# Side-chain changes in an antibody against an AIG2-like protein

The target is a gamma-glutamylcyclotransferase AIG2-like domain-containing protein from Actinomycetes.

Target sequence: MPLLFSYGTLQDPAVQRANFGRELDGRRDRLPGYAAELLEVADPDVPPSHHPVVRHTGDDADGVDGTVFDVTEDELAVADRYEIDDHHRILVSLGSGVRAWVYVAA

Starting Fv, numbered sequentially along each chain: VH: QVQLQESGPGLVKPSETLSLTCTVSGGSDIGDNGYWTWIRQSPGKGLEWIGHILPDGITFYNPSLKSRLTISIDTSKTQFSLKLSSVTAADTAIYYCVRLRFIDMTDIWGQGTMVTVSS VL: DIQMTQSPSSLSASVGDRVTITCQASQDISYIVNWYQQKPGKAPKLLIYDAKTLQTGVPSRFSGSGSGTDFTFTISSLQPEDIATYFCQHLRIKRSAFGGGTKVEIK

In silico complex, binder last:
């Protein structure tokens, strides 16, 4: 089964239920070599929030905490639709040594 | 089997508010998973996504309409609604309500209702 | 905003012909494209999602391909019941855009 690393709203069980029809099984992990930044979303129809994005730093001391999930290929397709158009997924090595998909800016 | 039915006035005057309701029947709870969606089709054959609402009330709107647009959900009545303010002739269209489930890409469409904006 | 440019706007073909319709996205949208069939007086019906995946119950003569910005919808052997207007769509949860449609007629 593919692995998906999330550092954002896909970690929320309510979001998982709305998108996947189930809560995902997850475990804590870390994305090395990246740093988290928050972008403010100014949409009056969505509660104000900061959306985490990740920036590649190349510094092994940097890392982003998150959750890795076991997902299906169909669930990856839903995650692709959930993310914004200027993001895409790449396959990376996590702090635990597993390889997982993560969404980054194009 | 789940069915969606649009209802509301078929004629709306310019500058007024277009208001439609989608009634969901056939056993599925509107509070279940999925996205509750409005799509319209103009007489010139343009399909246009209007927006979605989730069961918990979170909305996603087409940016071109968002300043005039409200989508609401009432899970106790198994209904969701569309309000579009300050309408013009450009808002004349067939309006569809749709349930989208992205995990298996199943969609259920209402029959559509014609709304004409005219004085 | 993402725009979907669909062509041709109409076509005529004979029963049994191969029919090809294209959509071009204004930016890279990966594989996130749906194709719909709409018959007069009816709501659109989803035929293909994620560029190439057939919806349950859709005949195998329908197919889709492409990624990035260029997408193709094909009917391998046109049947009389395939007379309809066909639409492409980029569908994300936060945004959606439809192509302008292609009316398919029998000669």
């Amino acid at each position: 089964m593919p692995l998906l690393f999330s550092y954002g709203t896909l970690q929320d069980p309510a979001v998982q239920r709305a998108n996947f029809g189930r809560e995902l099984d997850g475990r804590r992990d870390r994305l090395p070599g990246y740093a988290a930044e928050l972008l403010e979303v100014a949409d009056p129809d969505v509660p104000p929030s900061h959306h985490p994005v990740v920036r590649h730093t190349g510094d092994d001391a940097d890392g982003v905490d998150g959750t890795v999930f076991d997902v299906t290929e169909d669930e990856l397709a839903v995650a692709d639709r959930y993310e914004i158009d200027d993001h895409h997924r790449i396959l990376v090595s996590l702090g635990s040594g597993v390889r997982a998909w993560v969404y980054v800016a194009a | 089997q789940v069915q969606l039915q649009e209802s509301g006035p078929g004629l709306v005057k310019p500058s007024e508010t277009l208001s439609l309701t989608c009634t969901v029947s056939g056993g599925s709870d509107i509070g279940d998973n999925g996205y509750w969606t409005w799509i319209r089709q103009s007489p010139g054959k343009g399909l246009e996504w209007i927006g979605h609402i989730l069961p918990d009330g979170i909305t996603f709107y087409n940016p071109s309409l968002k300043s005039r647009l409200t989508i609401s959900i009432d899970t106790s009545k198994t209904q969701f609604s569309l309000k579009l303010s300050s309408v013009t002739a450009a808002d004349t269209a067939i309006y569809y309500c749709v349930r989208l489930r992205f995990i298996d890409m199943t969609d259920i469409w209402g029959q559509g209702t014609m709304v004409t904006v005219s004085s | 905003d993402i725009q979907m440019t669909q062509s041709p706007s109409s076509l005529s073909a004979s029963v049994g012909d191969r029919v090809t319709i294209t959509c071009q996205a204004s930016q890279d949208i990966s594989y996130i494209v749906n194709w719909y069939q709409q018959k007069p007086g009816k709501a659109p019906k989803l035929l293909i999602y994620d560029a190439k995946t057939l919806q349950t119950g859709v005949p195998s003569r329908f197919s889709g391909s492409g990624s990035g910005t260029d997408f193709t919808f094909t009917i391998s052997s046109l049947q009389p019941e395939d007379i309809a207007t066909y639409f492409c769509q980029h569908l994300r949860i936060k945004r959606s855009a439809f192509g302008g449609g292609t009316k398919v007629e029998i000669k």

Every structure and outcome here is a computational prediction, and none comes from an assay.

## VL I93V

In the binder's CDR-L3, VL I93 lies against target R81 and Y82 and shares a backbone hydrogen bond with R81. Which way does predicted affinity move with I93V?

Result: Upward, making this the baseline. Valine keeps the hydrogen bond and the Y82 contact but stops packing against R81. The shorter branch may fit this spot more comfortably.

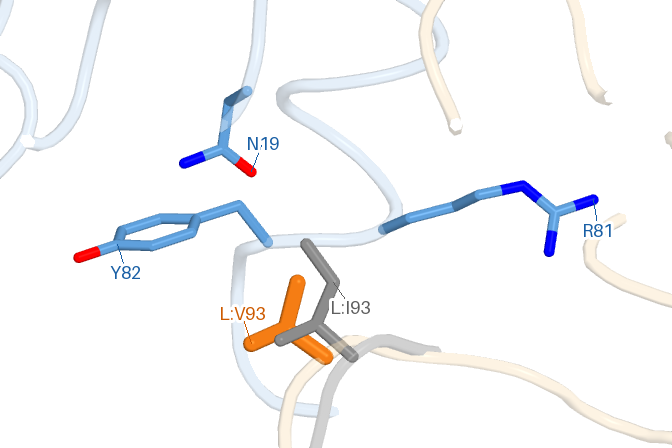
VL I93V beside target N19, R81 and Y82, with the old side chain gray, the new one orange and target residues blue. Only one of the repeated predictions is pictured each time, with dashes for its possible hydrogen bonds; the text goes by what most predictions agree on, which may be fewer bonds.

## VH Y35W

VH Y35, in CDR-H1, touches and hydrogen-bonds to target N19. Does Y35W make the modelled binder less effective?

Result: Yes, less effective, so the baseline stays. Tryptophan keeps N19 and also reaches R81 and Y82, while VH D56 comes near the like-charged target D12. The larger ring may be awkward among its present neighbors.

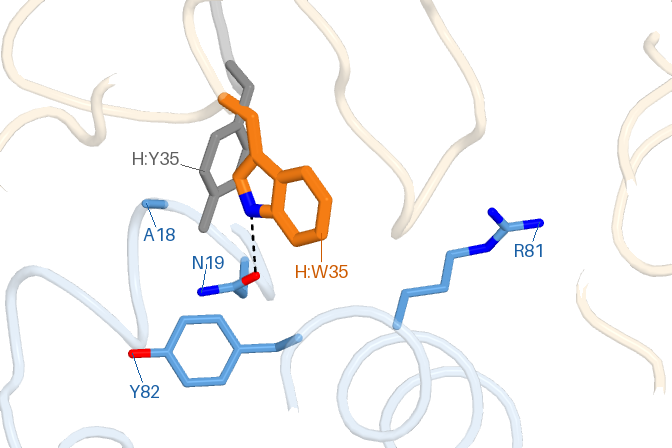
VH Y35W with target A18, N19, R81 and Y82.

## VH Y61S and VL D28E/Y31L/I32T

In CDR-L1, VL Y31 hydrogen-bonds to target D80, VL I32 rests on D80 and R81, and VL D28 grazes D85. VH Y61 brushes D45. What happens to predicted binding with these four changes?

Result: It gets much weaker. Of the new residues, only VL T32 holds a steady contact, with R81. Losing the grip on D80 is a plausible cause, though no change is tested alone.

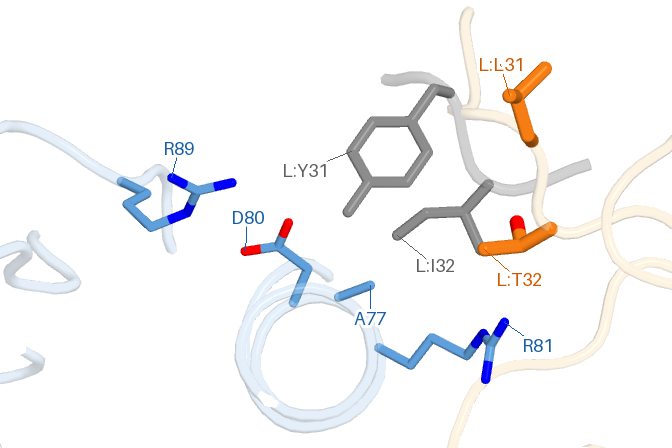
VL I32T and Y31L with target A77, D80, R81 and R89.

## VL Y49W/L91M/R92M/R95A

VL R92 and R95, in CDR-L3, both form salt bridges with target D85, and R92 also hydrogen-bonds to the backbone of D80 and E83. VL L91 makes a backbone hydrogen bond to R81, which framework VL Y49 skims. Would this variant be expected to hold on more firmly?

Result: No, far less firmly, and the model cannot place it reliably. Stripping two positive charges from beside an acidic loop is the likely problem, but the four changes cannot be separated.

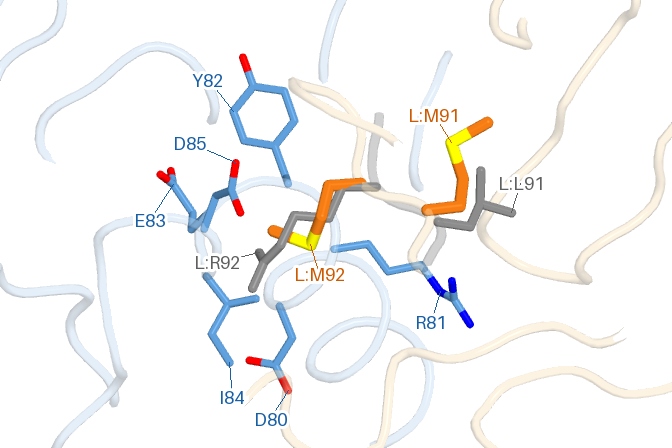
VL R92M and L91M with target residues D80 through D85.

## VH N33D and VL L91F

VH N33, in CDR-H1, sits against target G21, and VL L91 has its backbone bond to R81. What is the predicted outcome of changing both?

Result: No meaningful shift, and neither is kept. Both new residues only graze the target. VH F102 gains a backbone hydrogen bond to R81, perhaps offsetting the lost contacts.

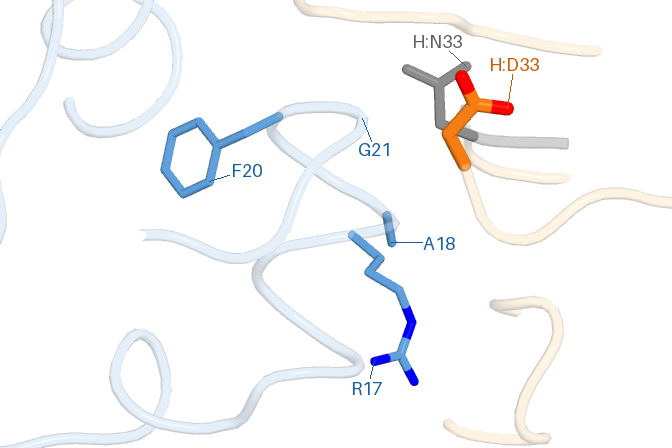
VH N33D with target R17, A18, F20 and G21.

## VH F102M

VH F102, in CDR-H3, presses on target V78 and R81. Where does computed affinity go with F102M?

Result: It stays about level, as does the baseline. Methionine keeps V78 and trades packing on R81 for a backbone hydrogen bond. A flexible hydrophobic chain seems to serve as well as the ring.

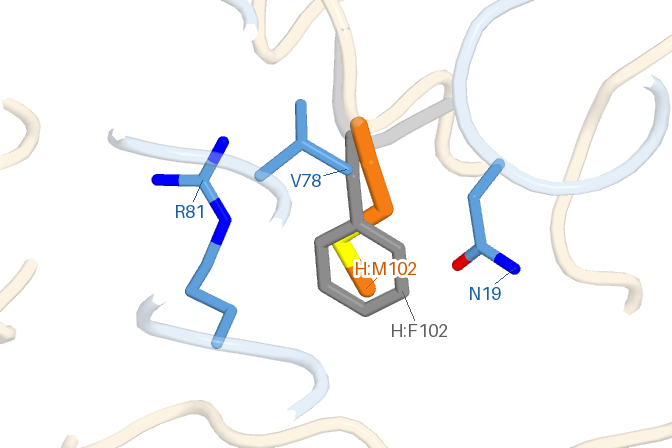
VH F102M with target N19, V78 and R81.

## VH Y61H and VL V93K

VH Y61, in CDR-H2, lightly touches target D45, while VL V93 meets R81 and Y82. Do these changes weaken predicted binding?

Result: Yes, greatly. Histidine gains a hydrogen bond to D45 and lysine keeps valine's contacts, but VL H90 loses its hydrogen bond to D85. A positive charge beside target R81 may be unwelcome, though either change could be responsible.

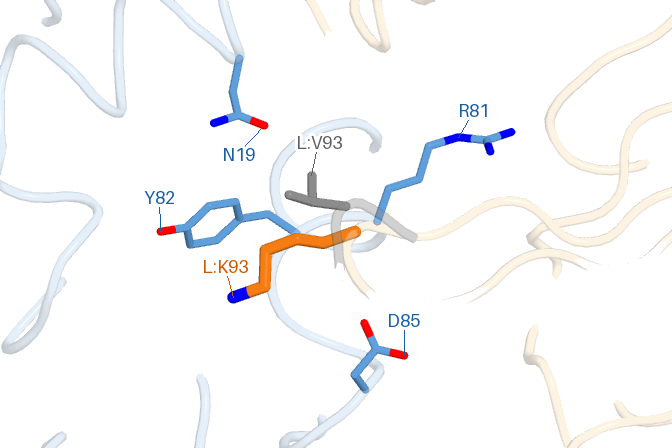
VL V93K with target N19, R81, Y82 and D85.

## VH I103L

VH I103, in CDR-H3, lies along target D74, E75 and V78. What does I103L do to modelled binding?

Result: Very little, so isoleucine stays. Leucine touches the same three residues, suggesting that this helix surface accepts either branching pattern.

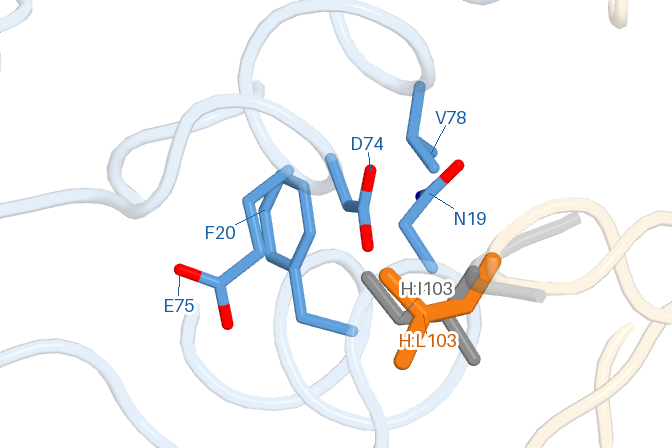
VH I103L with target N19, F20, D74, E75 and V78.

## VH Y35W/F102M

VH Y35 bonds to target N19, and VH F102 covers V78 and R81. With both replaced together, is a firmer hold predicted?

Result: Yes, firmer, and the pair enters the baseline. VH W35 keeps the N19 bond and packs against R81, while VH M102 touches V78 and makes a backbone bond to R81. Framework VH K66 gains a salt bridge to D43. Neither change helps alone, so flexible methionine may be making room for tryptophan near R81.

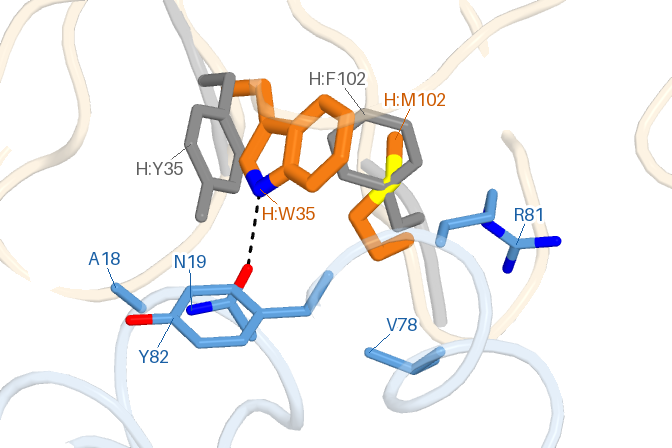
VH Y35W/F102M with target A18, N19, V78, R81 and Y82.

## VH P55I

In the new baseline, VH P55 of CDR-H2 rests on target A18. How does P55I fare in the prediction?

Result: Binding is reduced, and proline stays. Isoleucine hardly reaches A18. Proline's rigid ring probably helps shape the loop against this helix.

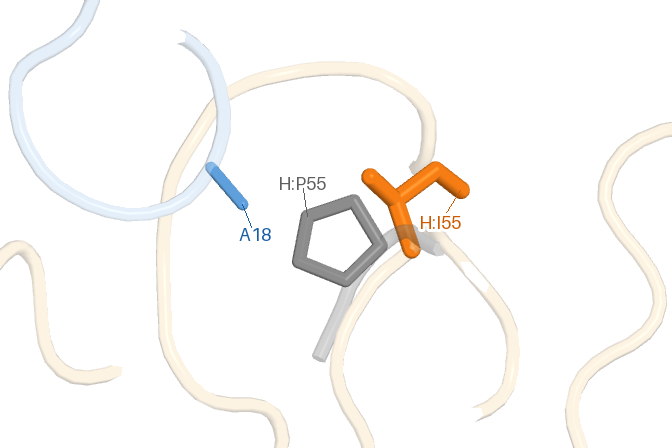
VH P55I with target A18.

## VL I32L

VL I32 contacts target D80 and R81. In which direction does I32L push predicted affinity?

Result: Neither, really, and it is not kept. Leucine retains both contacts and adds I84, which apparently contributes little.

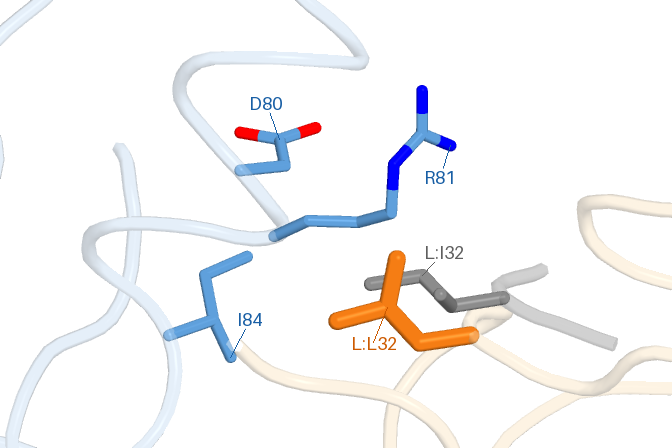
VL I32L with target D80, R81 and I84.

## VH I103V

VH I103 now packs against target D74 and E75. Is the binder predicted to be less effective with I103V?

Result: Yes, less effective, so the baseline holds. Valine only skims N19, F20, D74 and V78. In this setting, one carbon fewer seems to leave it short of the helix.

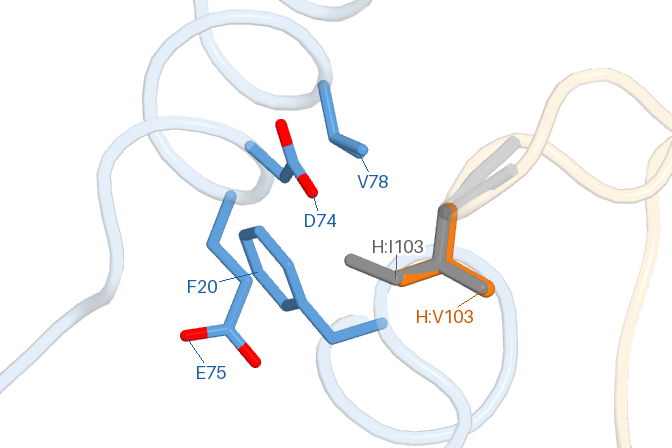
VH I103V with target F20, D74, E75 and V78.

## VH G34I

VH G34, in CDR-H1, shares a backbone hydrogen bond with target A18. What happens to computed binding with G34I?

Result: It gets much weaker. That bond disappears, along with the VH W35 bond to N19 and the VH K66 bridge to D43. Glycine probably permits a close approach or backbone shape that isoleucine cannot.

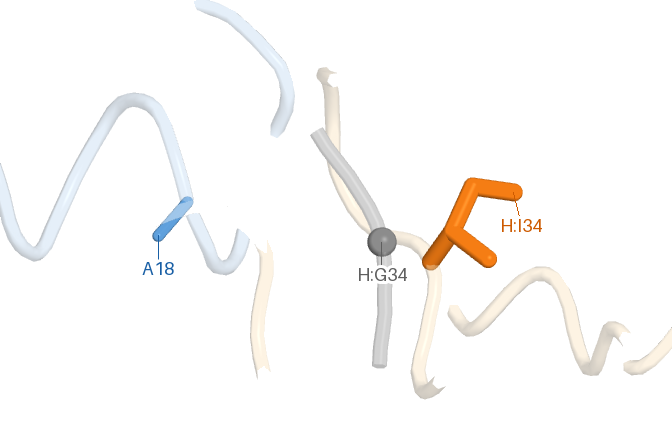
VH G34I with target A18.

## VH D32K/N33D/L54S/M105L

VH D32 has no stable target contact, VH N33 touches G21, VH L54 brushes N19, and VH M105 in CDR-H3 lies on R81. Would these four changes tighten the predicted hold?

Result: Yes, and all four join the baseline. VH D33 and L105 keep the old contacts, while VH K32 and S54 barely reach the target. VH W35 shifts from R81 onto A18 and N19, and VH D56 meets A14. The loops may sit better on this helix, but no single change can take the credit.

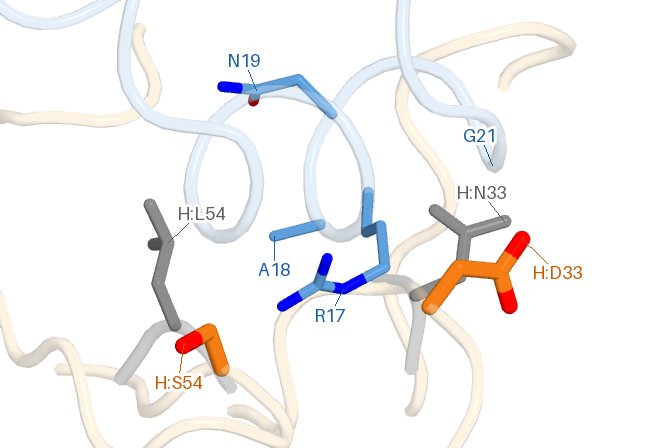
VH N33D and L54S with target R17, A18, N19 and G21.

## VH I103V on the updated baseline

Here VH I103 touches target V78 as well as D74 and E75. What is the predicted outcome of I103V in these surroundings?

Result: No meaningful shift, and isoleucine remains. Valine packs only against V78, and VH P63 picks up D45. The cost of a shorter side chain appears to depend on the rest of the interface.

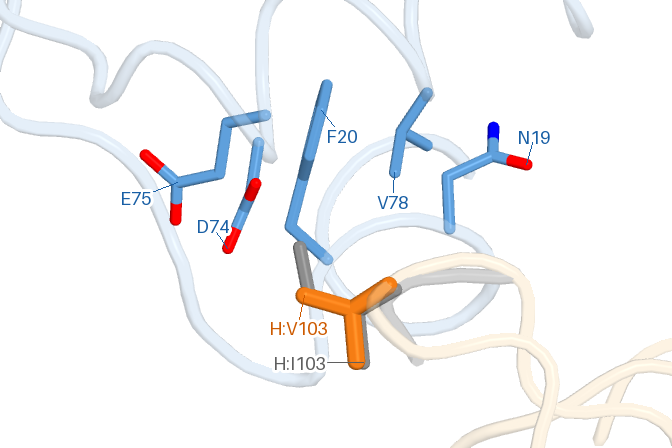
VH I103V with target N19, F20, D74, E75 and V78.

## VH D56E and VL L91F

VH D56, in CDR-H2, touches target A14 and forms a salt bridge with R17. VL L91 just grazes R81. Which way do these changes move modelled affinity?

Result: It stays put, and neither is adopted. Glutamate preserves both contacts, suggesting that either acid can reach R17. Phenylalanine packs against R81 without evident benefit.

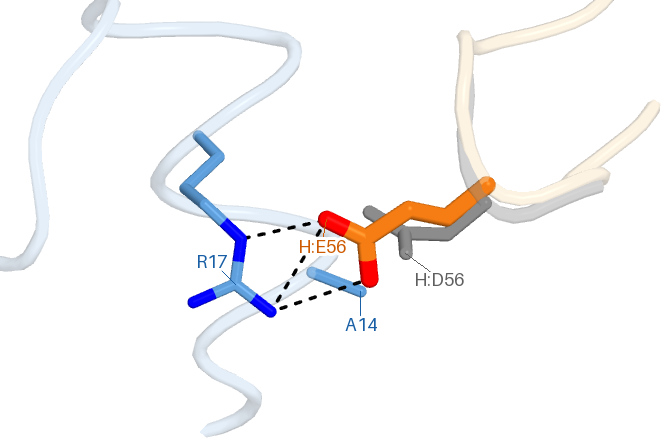
VH D56E with target A14 and R17.

## VL D50P

VL D50, in CDR-L2, forms a salt bridge with target R81. Does D50P make predicted binding less effective?

Result: No, it is about equally effective, and the baseline is unchanged. Proline gives up the bridge and scarcely touches R81. The arginine's several other binder contacts may make this one dispensable.

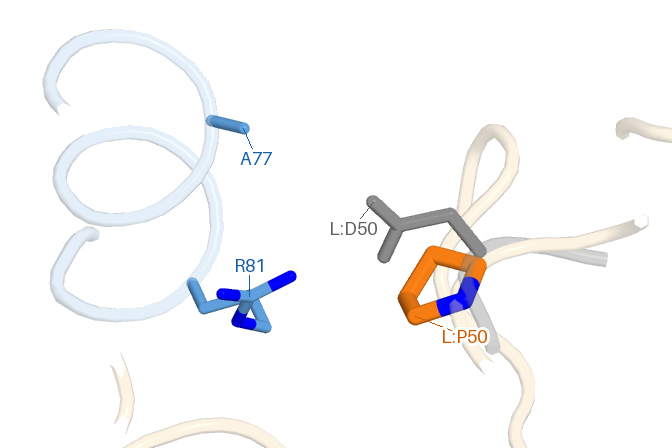
VL D50P with target A77 and R81.

## VH K32N/G34K and VL I29L/V93D

VH G34 and VL V93 make backbone bonds to target A18 and R81, respectively. VH K32 skims R17 and G21, and VL I29 skims D85. What happens to predicted binding when all four change?

Result: It gets much weaker, with no dependable binding geometry. Replacing the glycine and putting a charge against target Y82 are both plausible causes, though neither is isolated here.

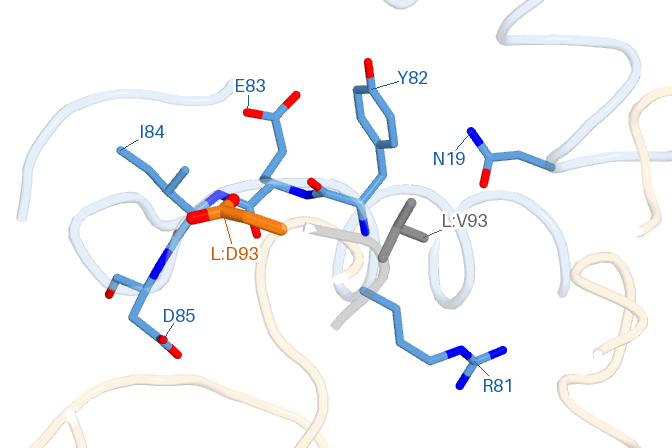
VL V93D, laid onto the earlier design's pose, with target N19 and R81 through D85.

## The final design

The best design carries VH D32K/N33D/Y35W/L54S/F102M/M105L and VL I93V. It is predicted to bind far better than the start, with a confidently modelled interface.

Final sequence: VH: QVQLQESGPGLVKPSETLSLTCTVSGGSDIGKDGWWTWIRQSPGKGLEWIGHISPDGITFYNPSLKSRLTISIDTSKTQFSLKLSSVTAADTAIYYCVRLRMIDLTDIWGQGTMVTVSS VL: DIQMTQSPSSLSASVGDRVTITCQASQDISYIVNWYQQKPGKAPKLLIYDAKTLQTGVPSRFSGSGSGTDFTFTISSLQPEDIATYFCQHLRVKRSAFGGGTKVEIK

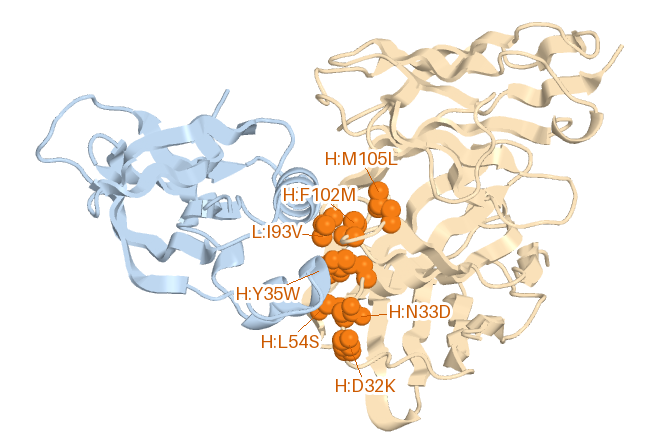
The final complex, with the target pale blue, the binder pale orange and side chains that differ from the start as orange spheres.

## What this target wants

Along the target's A14–G21 stretch, the predictions favor glycine at VH 34 for the backbone bond to A18, proline at VH 55, and an acid at VH 56 facing R17. Tryptophan at VH 35 bonds to N19, but is favored only alongside methionine at VH 102.

The D74–Y82 helix suits aliphatic side chains: methionine at VH 102, isoleucine or leucine at VH 103 and VL 32, and valine at VL 93. The favored designs also keep VL Y31 bonded to D80, and VL H90 and R92 against the acidic D85.

The predictions argue against bulk at VH 34 and, less certainly because those changes come in groups, against charge at VL 93, loss of the CDR-L3 arginines, or weakening the D80 contacts. Extra contacts alone do not ensure better predicted binding, so each change is best judged together with its neighbors.